# Mutating an antibody Fv against a bacterial polyketide cyclase

The target is a bacterial polyketide cyclase: MDAVLTPIAELDAELNQMILEGRALEAFEKFYADSCVMMDQGFEPWEGKELNRQREEDFFSKITDFRAGELKESAVGDDVTFSIWHFDYTHAEWGDVKYDQVAVRHWKDGKIVLERFYKG

The starting Fv, with its heavy and light chains each numbered sequentially: VH: EVQLVQSGAEVKKPGASVKVSCKASGYTFTVYYIHWVRQAPGQGLEWIGGIIAYVGKKVYRRKFQGRVTMTADTSTSTVYMELSSLRSEDTAVYYCAREGSLFAFDVWGQGTLVTVSS VL: DVQVTQSPSSLSASVGDRVTITCRSSQSLRDSLGDNLLSWYLHKPGKAPQLLIYEASNRASGVPDRFSGSGSGTDFTLTISSLQPEDFATYYCMQSRDLKPTFGQGTKVEIK

Structure prediction before any mutation:
């Protein structure tokens, strides 16, 4: 489907809206490519949708008290989007966690192929 | 096996409240919405509301706002729907259903008959 | 806020007939990826509803291939290519474009 393309600004906005609605796993299934790679500082890259699905489900299943998930800012480049989030929650393994995060998403053919997280 | 199992039938008088339970098994219930849908005799399916436990979000149909409360108990993997100020027109079979990753209600409970009569 | 309207309200058919049910939405159900967030359910008295079609055209697991869905935007169709005895039931469409899903009024398919 290379003849008709939705601008990645619209795709990213809908993805973020689904996250705000609590539909993060449905958003993951919808917007991430089968080949998606996710990266975070201090870890080897996580390659492939199946591995990352398991990681996403594990993460959300262990949230025991959710206090905030706020989209602060976003920006759009040619094939990349940036979202700054504020999160505040309790995780069963990590305890109380409060941080700002930048999600950098690289898009190809309407799907995310690489996402990298930066924390402040 | 993914399952939703509901509490048994209830008979109530007008003005009372009813609380129906929906116990989830076979999946991580906190990370998907569970919705409530009812069918009154001779009527179609009517969405009441939904809850997703990990963020504590609840959405209610405007018609039920103020009379319905949905809660979740993560320790028992159970969601509850409480409907107050019952009227005879609230007589219906009440279903819970999971909103799966396909944006559709893919798993349903067996239904709970609530009868409101004087 | 988003309304869906089914047609017809009921129909009579014989085993083997081709059956077509339509669903019209007050707003487009197309998302940013071009997927149409419309699902179809089968409901028999005394049983829970059963998902048949999701995203307008995809059959749910275990659903026979005589069931098909089509349409986009605001106009959708459920087709049963050759009606079987177990298909006499009431059928519902549901929009899920937002957090407040809504059902159509239902279409009762009866034996002629």
């Amino acid at each position: 489907m290379d003849a008709v393309l939705t601008p990645i600004a619209e795709l990213d906005a809908e993805l973020n809206q689904m996250i705000l609605e609590g539909r993060a796993l449905e958003a993951f299934e919808k917007f991430y490519a089968d080949s998606c790679v996710m990266m975070d500082q201090g870890f080897e890259p996580w390659e492939g949708k199946e591995l990352n699905r398991q990681r996403e489900e594990d993460f959300f299943s262990k949230i025991t008290d959710f206090r905030a998930g706020e989209l602060k800012e976003s920006a759009v480049g040619d094939d990349v989007t940036f979202s700054i989030w504020h999160f505040d929650y309790t995780h069963a393994e990590w305890g109380d966690v409060k941080y700002d995060q930048v999600a950098v998403r690289h898009w190809k053919d309407g799907k995310i192929v690489l996402e990298r997280f930066y924390k402040g | 096996e993914v399952q939703l199992v509901q509490s048994g039938a209830e008979v109530k008088k007008p003005g009372a409240s009813v609380k129906v339970s929906c116990k989830a098994s076979g999946y991580t219930f906190t990370v998907y919405y569970i919705h409530w849908v009812r069918q009154a005799p001779g009527q179609g399916l009517e969405w009441i509301g939904g809850i997703i436990a990990y963020v504590g979000k609840k959405v209610y149909r405007r018609k039920f706002q103020g009379r319905v409360t949905m809660t979740a108990d993560t320790s028992t993997s159970t969601v509850y729907m409480e409907l107050s100020s019952l009227r005879s027109e609230d007589t219906a079979v009440y279903y819970c259903a999971r909103e799966g990753s396909l944006f559709a209600f893919d798993v349903w409970g067996q239904g709970t008959l609530v009868t409101v009569s004087s | 806020d988003v309304q869906v309207t089914q047609s017809p309200s009921s129909l009579s058919a014989s085993v083997g007939d081709r059956v077509t049910i339509t669903c019209r939405s007050s707003q487009s159900l197309r998302d940013s990826l071009g997927d149409n967030l419309l699902s179809w359910y089968l409901h028999k008295p005394g049983k829970a509803p059963q998902l048949l079609i999701y995203e307008a055209s995809n059959r749910a697991s275990g659903v026979p291939d005589r069931f098909s869905g089509s349409g986009s935007g605001t106009d959708f169709t459920l087709t049963i290519s050759s009606l079987q005895p177990e298909d006499f039931a009431t059928y519902y469409c549901m929009q899920s474009r937002d957090l407040k899903p809504t059902f159509g009024q239902g279409t009762k398919v009866e034996i002629k």

Every structure and every effect on binding described here comes from computation rather than experiment.

## Design 1: heavy T30N+I52L, light D31Q+S32H

Heavy T30N+I52L with light D31Q+S32H is predicted to be very harmful. In the parent, here the starting Fv, light D31 forms a salt bridge with target K30, and light S32 hydrogen-bonds to target T6 and E14. Both heavy positions only graze the target. The mutant cannot be placed reliably, so its contacts are unknown and no single mutation can be blamed.

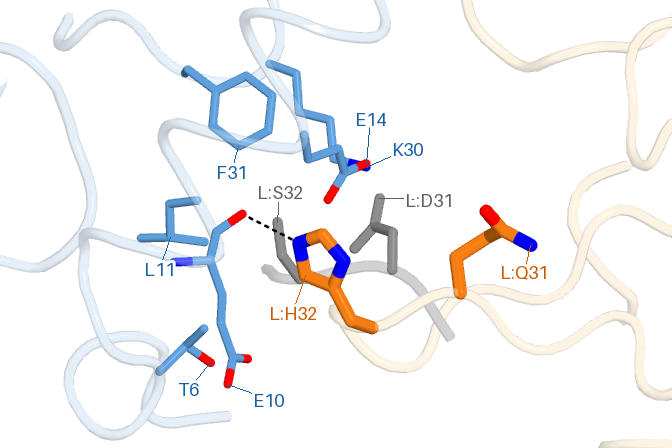
Light S32H and D31Q, with old side chains gray, new ones orange, and target residues including T6, E14 and K30 blue. Each close-up shows one of several predicted models, with close polar atoms joined by dashes; the text goes by what most predictions agree on, which may be fewer bonds.

## Design 2: heavy E99Y

Heavy E99Y is predicted to be harmful. The glutamate pairs with target R23, although it also lies against the like-charged target E26. Tyrosine still touches E26 but gives up the salt bridge, and heavy Y54 loses its packing against target G22. The lost charge pair probably outweighs any relief from repulsion.

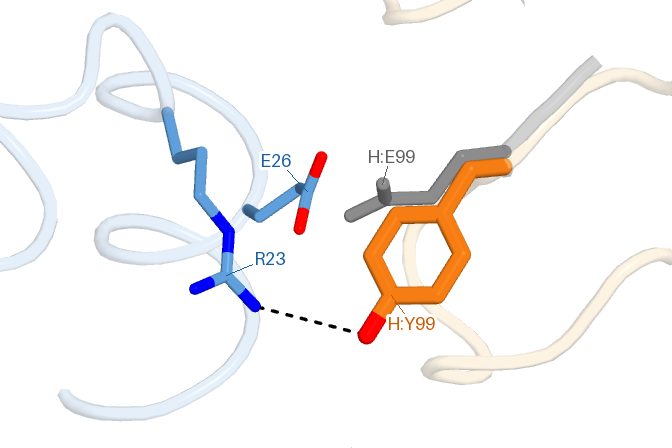
Heavy E99Y beside target R23 and E26.

## Design 3: heavy T30Y

The single mutation heavy T30Y is predicted to be very harmful. Threonine only brushes target S61, whereas tyrosine hydrogen-bonds to the backbone of target F60, S61 and I63 and rests against the last two. Heavy I52 and Y54 also gain packing. These contacts do not explain the result: a richer-looking interface can still fare worse.

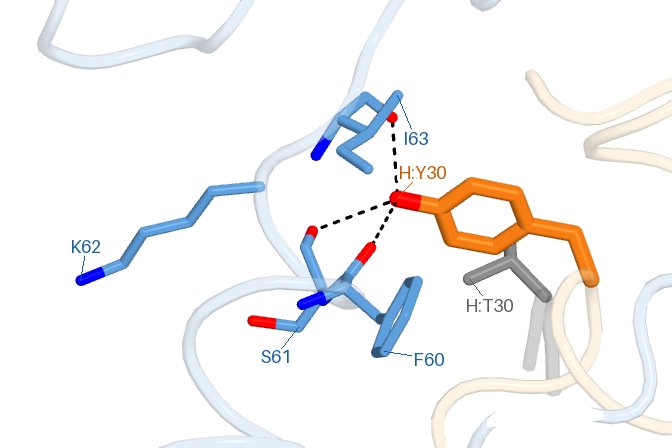
Heavy T30Y with target F60, S61, K62 and I63.

## Design 4: heavy V31I+Y32F+Y33L+E99D

Together, heavy V31I+Y32F+Y33L+E99D are predicted to be severely harmful. In the parent, heavy V31 lies against target L25 and F60, heavy Y33 hydrogen-bonds to the target E21 backbone, and heavy E99 pairs with target R23. Leucine lacks tyrosine's hydroxyl, and aspartate has less reach than glutamate. Either might matter, but the mutant yields no trustworthy complex to inspect.

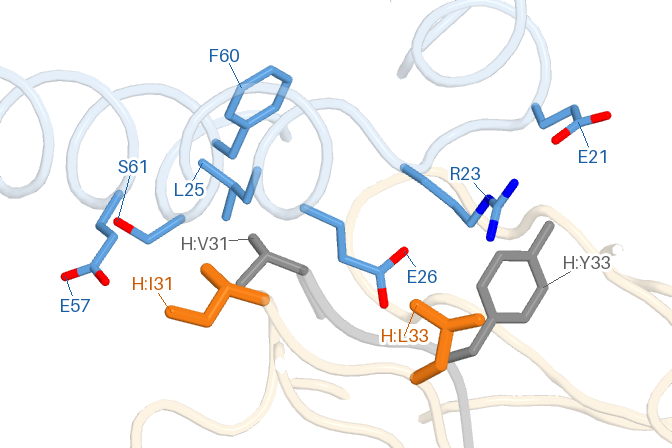
Heavy V31I and Y33L among target residues including E21, R23, L25 and F60.

## Design 5: heavy I52V+Y54L, light R30E+S32P

Combining heavy I52V+Y54L with light R30E+S32P is predicted to be very harmful. The parent's heavy Y54 hydrogen-bonds to the target G22 backbone and sits against target F60 and I63. Leucine cannot make that bond, and proline at light 32 removes both a hydroxyl and a backbone NH near target E14. These are only possible causes, since the mutant's position on the target is uncertain.

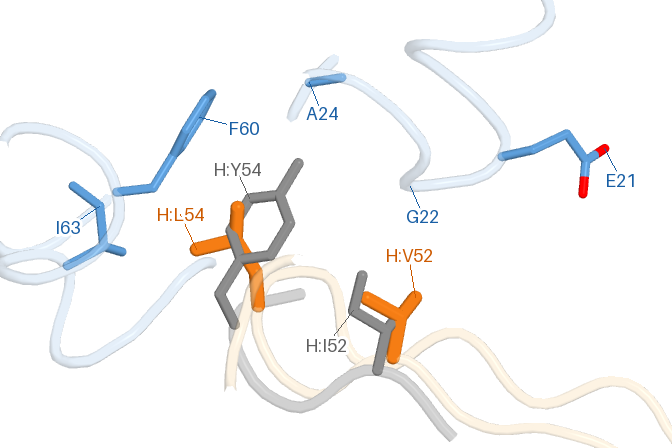
Heavy Y54L and I52V near target G22, F60 and I63.

## Design 6: heavy S101L

Heavy S101L is predicted to be helpful, and this design becomes the parent. The small serine in CDR-H3 scarcely reaches target E26 and E29. Leucine packs against both and against target L25. It probably fills unused space along this helix, where even the glutamates offer nonpolar surface through their methylene groups.

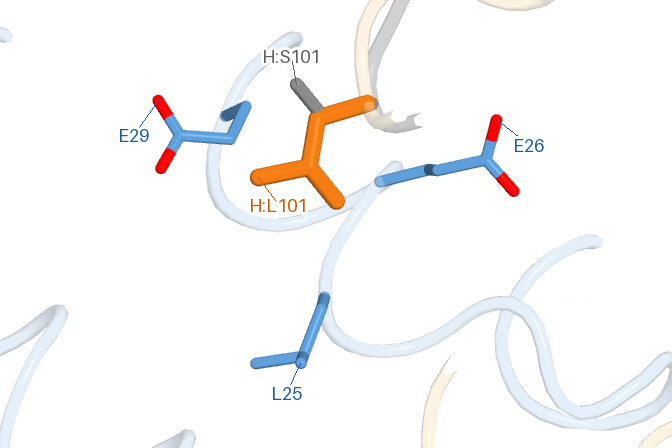
Heavy S101L with target L25, E26 and E29.

## Design 7: light L99K

Light L99K is predicted to be harmless, but brings no advantage and is not kept. Leucine rests against target E21 and R23. Lysine forms a salt bridge with E21 while bringing its positive charge close to R23. Elsewhere, the heavy chain gains contacts, but light R97 loses its salt bridge to target E14. The gains and losses appear to cancel.

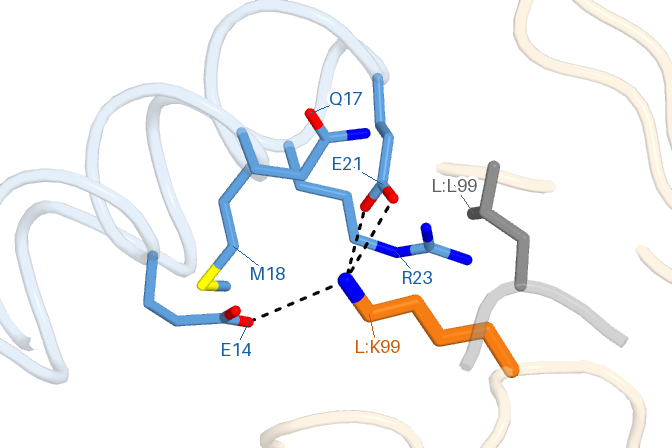
Light L99K near target E14, E21 and R23.

## Design 8: heavy F103T, light D31R+L33Y+D98E

The prediction for heavy F103T with light D31R+L33Y+D98E is a harmful effect. Light R31 pairs with target E14, and light Y33 adds a hydrogen bond to the target G110 backbone; light 98 stays out of contact. However, heavy T103 loses phenylalanine's packing against target M18 and K30. Target K30 also loses its salt bridges to light D31 and E55, and light R97 parts from target E14. Disrupting this charge network may be the cost, though no mutation is isolated.

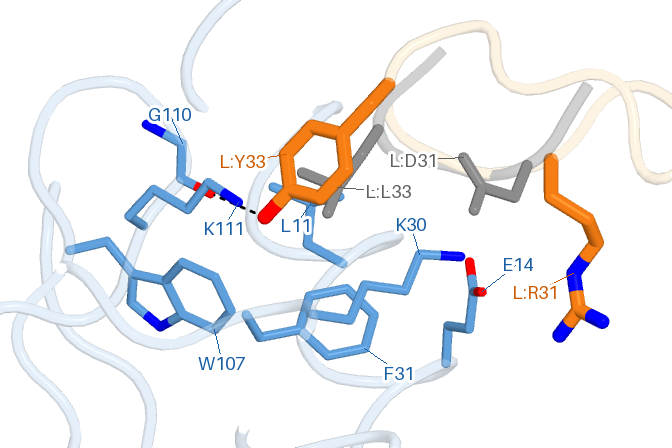
Light L33Y and D31R among target residues including L11, E14, K30 and G110.

## Design 9: heavy V55F

Predicted to be helpful, heavy V55F is carried forward alongside heavy S101L. Valine at this CDR-H2 position touches only target F66. Phenylalanine keeps that contact and extends across target L20, E21 and G22, so its broad ring plausibly buries more surface. Heavy V31 also gains packing against target S61, and the heavy F103 backbone hydrogen-bonds to target E26.

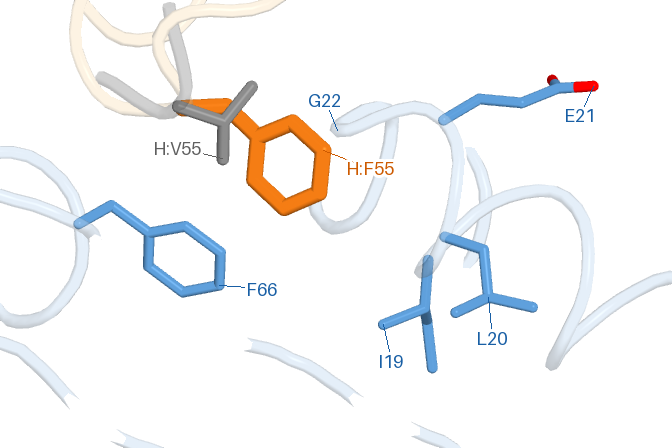
Heavy V55F with target I19, L20, E21, G22 and F66.

## Design 10: light S32T

Light S32T is predicted to be harmless, leaving the parent in place. Threonine retains a hydroxyl, and the hydrogen bonds to target T6 and E14 persist. The slightly larger side chain adds contact with target E10, to no evident benefit.

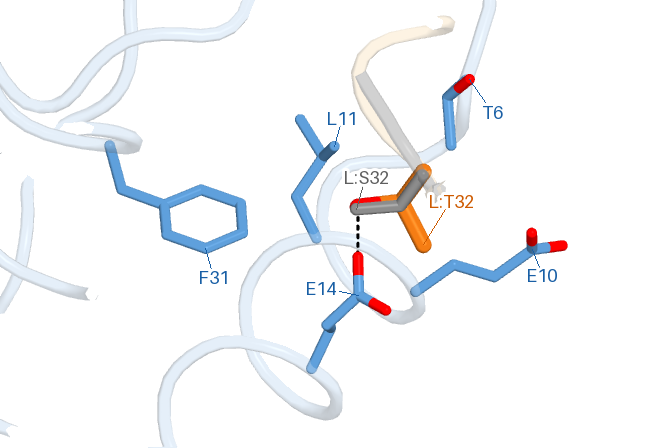
Light S32T beside target T6, E10, L11 and E14.

## Design 11: light L99D

For light L99D, the predicted effect is neutral, and the parent stands. Aspartate gives up leucine's packing against target E21 and R23 and places a negative charge near E21, which also loses contact with heavy K57. Since either charge is tolerated at light 99, this position probably contributes little.

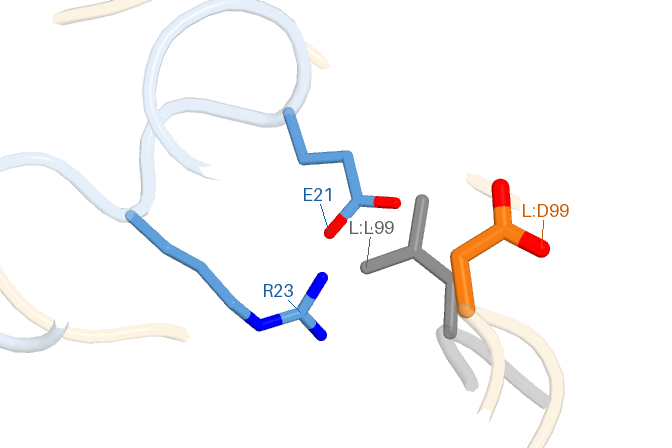
Light L99D with target E21 and R23.

## Design 12: heavy E99R+F103G, light S32T+L37E

Heavy E99R+F103G with light S32T+L37E is predicted to be helpful, and all four mutations enter the parent. Reversing the charge at heavy 99 moves its salt bridge from target R23 to E26, with R23 now the like-charged neighbor. Light E37 pairs with target K30, which leucine hardly touches.

Heavy G103 surrenders packing against target M18, E26 and K30, while light T32 preserves serine's hydrogen bonds. Light S32T is neutral alone, so the new charge pairs are a plausible explanation, but the credit belongs to the set.

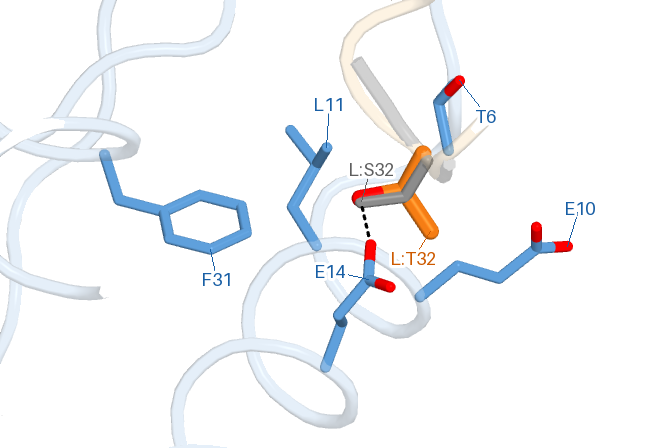
Light S32T near target T6, L11, E14 and F31.

## Design 13: heavy Y54L+F55I, light D35Y+L99G

Heavy Y54L+F55I with light D35Y+L99G is predicted to be harmful. Heavy L54 still meets target F60 and I63, but heavy I55 no longer reaches target L20. Light Y35 forfeits the salt bridge to target K30, and light G99 makes no lasting contact. Given the tolerance at light 99, the losses at heavy 55 and light 35 are likelier causes, though neither mutation is tested alone.

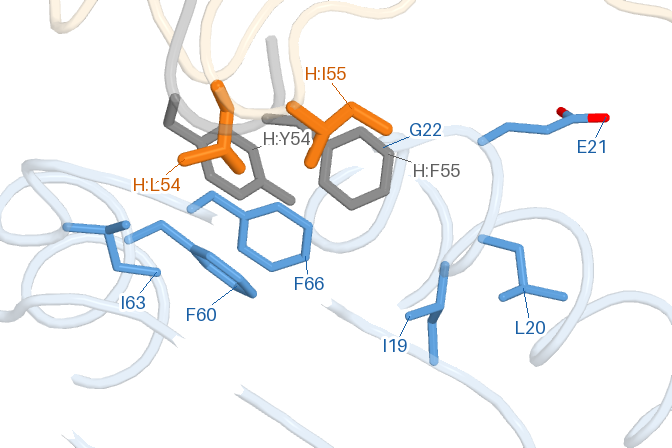
Heavy F55I and Y54L among target residues including L20, F60, I63 and F66.

## Design 14: heavy R99D

On its own, heavy R99D is predicted to be harmful. Arginine's salt bridge with target E26 gives way to neighboring negative charges, and aspartate does not recover glutamate's pairing with target R23. Heavy L101 also loses its packing against target L25, E26 and E29. Taken with heavy E99Y, this suggests that the position needs a charged side chain long enough to reach a partner.

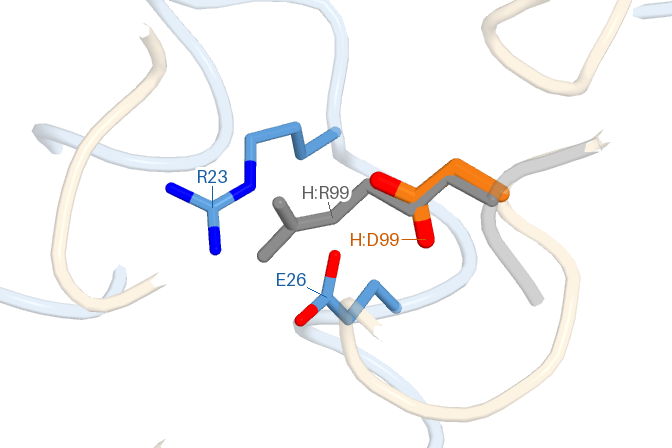
Heavy R99D beside target R23 and E26.

## The final design and what the predictions favor

Design 12 is the best overall, with predicted binding far better than that of the starting Fv. It carries heavy V55F+E99R+S101L+F103G and light S32T+L37E.

Its sequence: VH: EVQLVQSGAEVKKPGASVKVSCKASGYTFTVYYIHWVRQAPGQGLEWIGGIIAYFGKKVYRRKFQGRVTMTADTSTSTVYMELSSLRSEDTAVYYCARRGLLGAFDVWGQGTLVTVSS VL: DVQVTQSPSSLSASVGDRVTITCRSSQSLRDTLGDNELSWYLHKPGKAPQLLIYEASNRASGVPDRFSGSGSGTDFTLTISSLQPEDFATYYCMQSRDLKPTFGQGTKVEIK

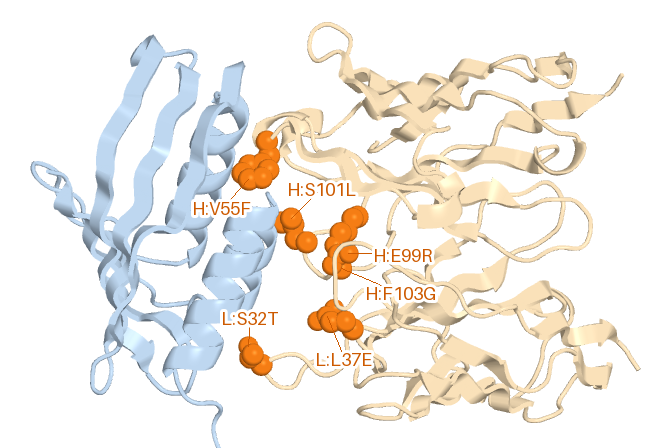
The whole final complex, with the target pale blue, the binder pale orange and side chains that differ from the start as orange spheres.

On the heavy chain, the predictions favor substantial nonpolar side chains: phenylalanine at 55 against target L20 and F66, and leucine at 101 against target L25, E26 and E29. Each is supported by a single mutation. Heavy V31, Y33 and Y54 supply further packing, while heavy 99 suits a long, charged residue, with arginine facing target E26 in the best design.

On the light chain, the favored design surrounds target K30 with acids at 31, 35, 37 and 55, beside the nonpolar light L33. Target E14 is met by light R97 and by serine or threonine at light 32. Light 99 accepts leucine or either charge.

The predictions argue against tyrosine at heavy 30 and against tyrosine or aspartate at heavy 99. Less certainly, because the evidence comes from combined mutations, they discourage removing the acids around target K30, replacing the aromatics at heavy 33, 54 and 55, or putting histidine or proline at light 32.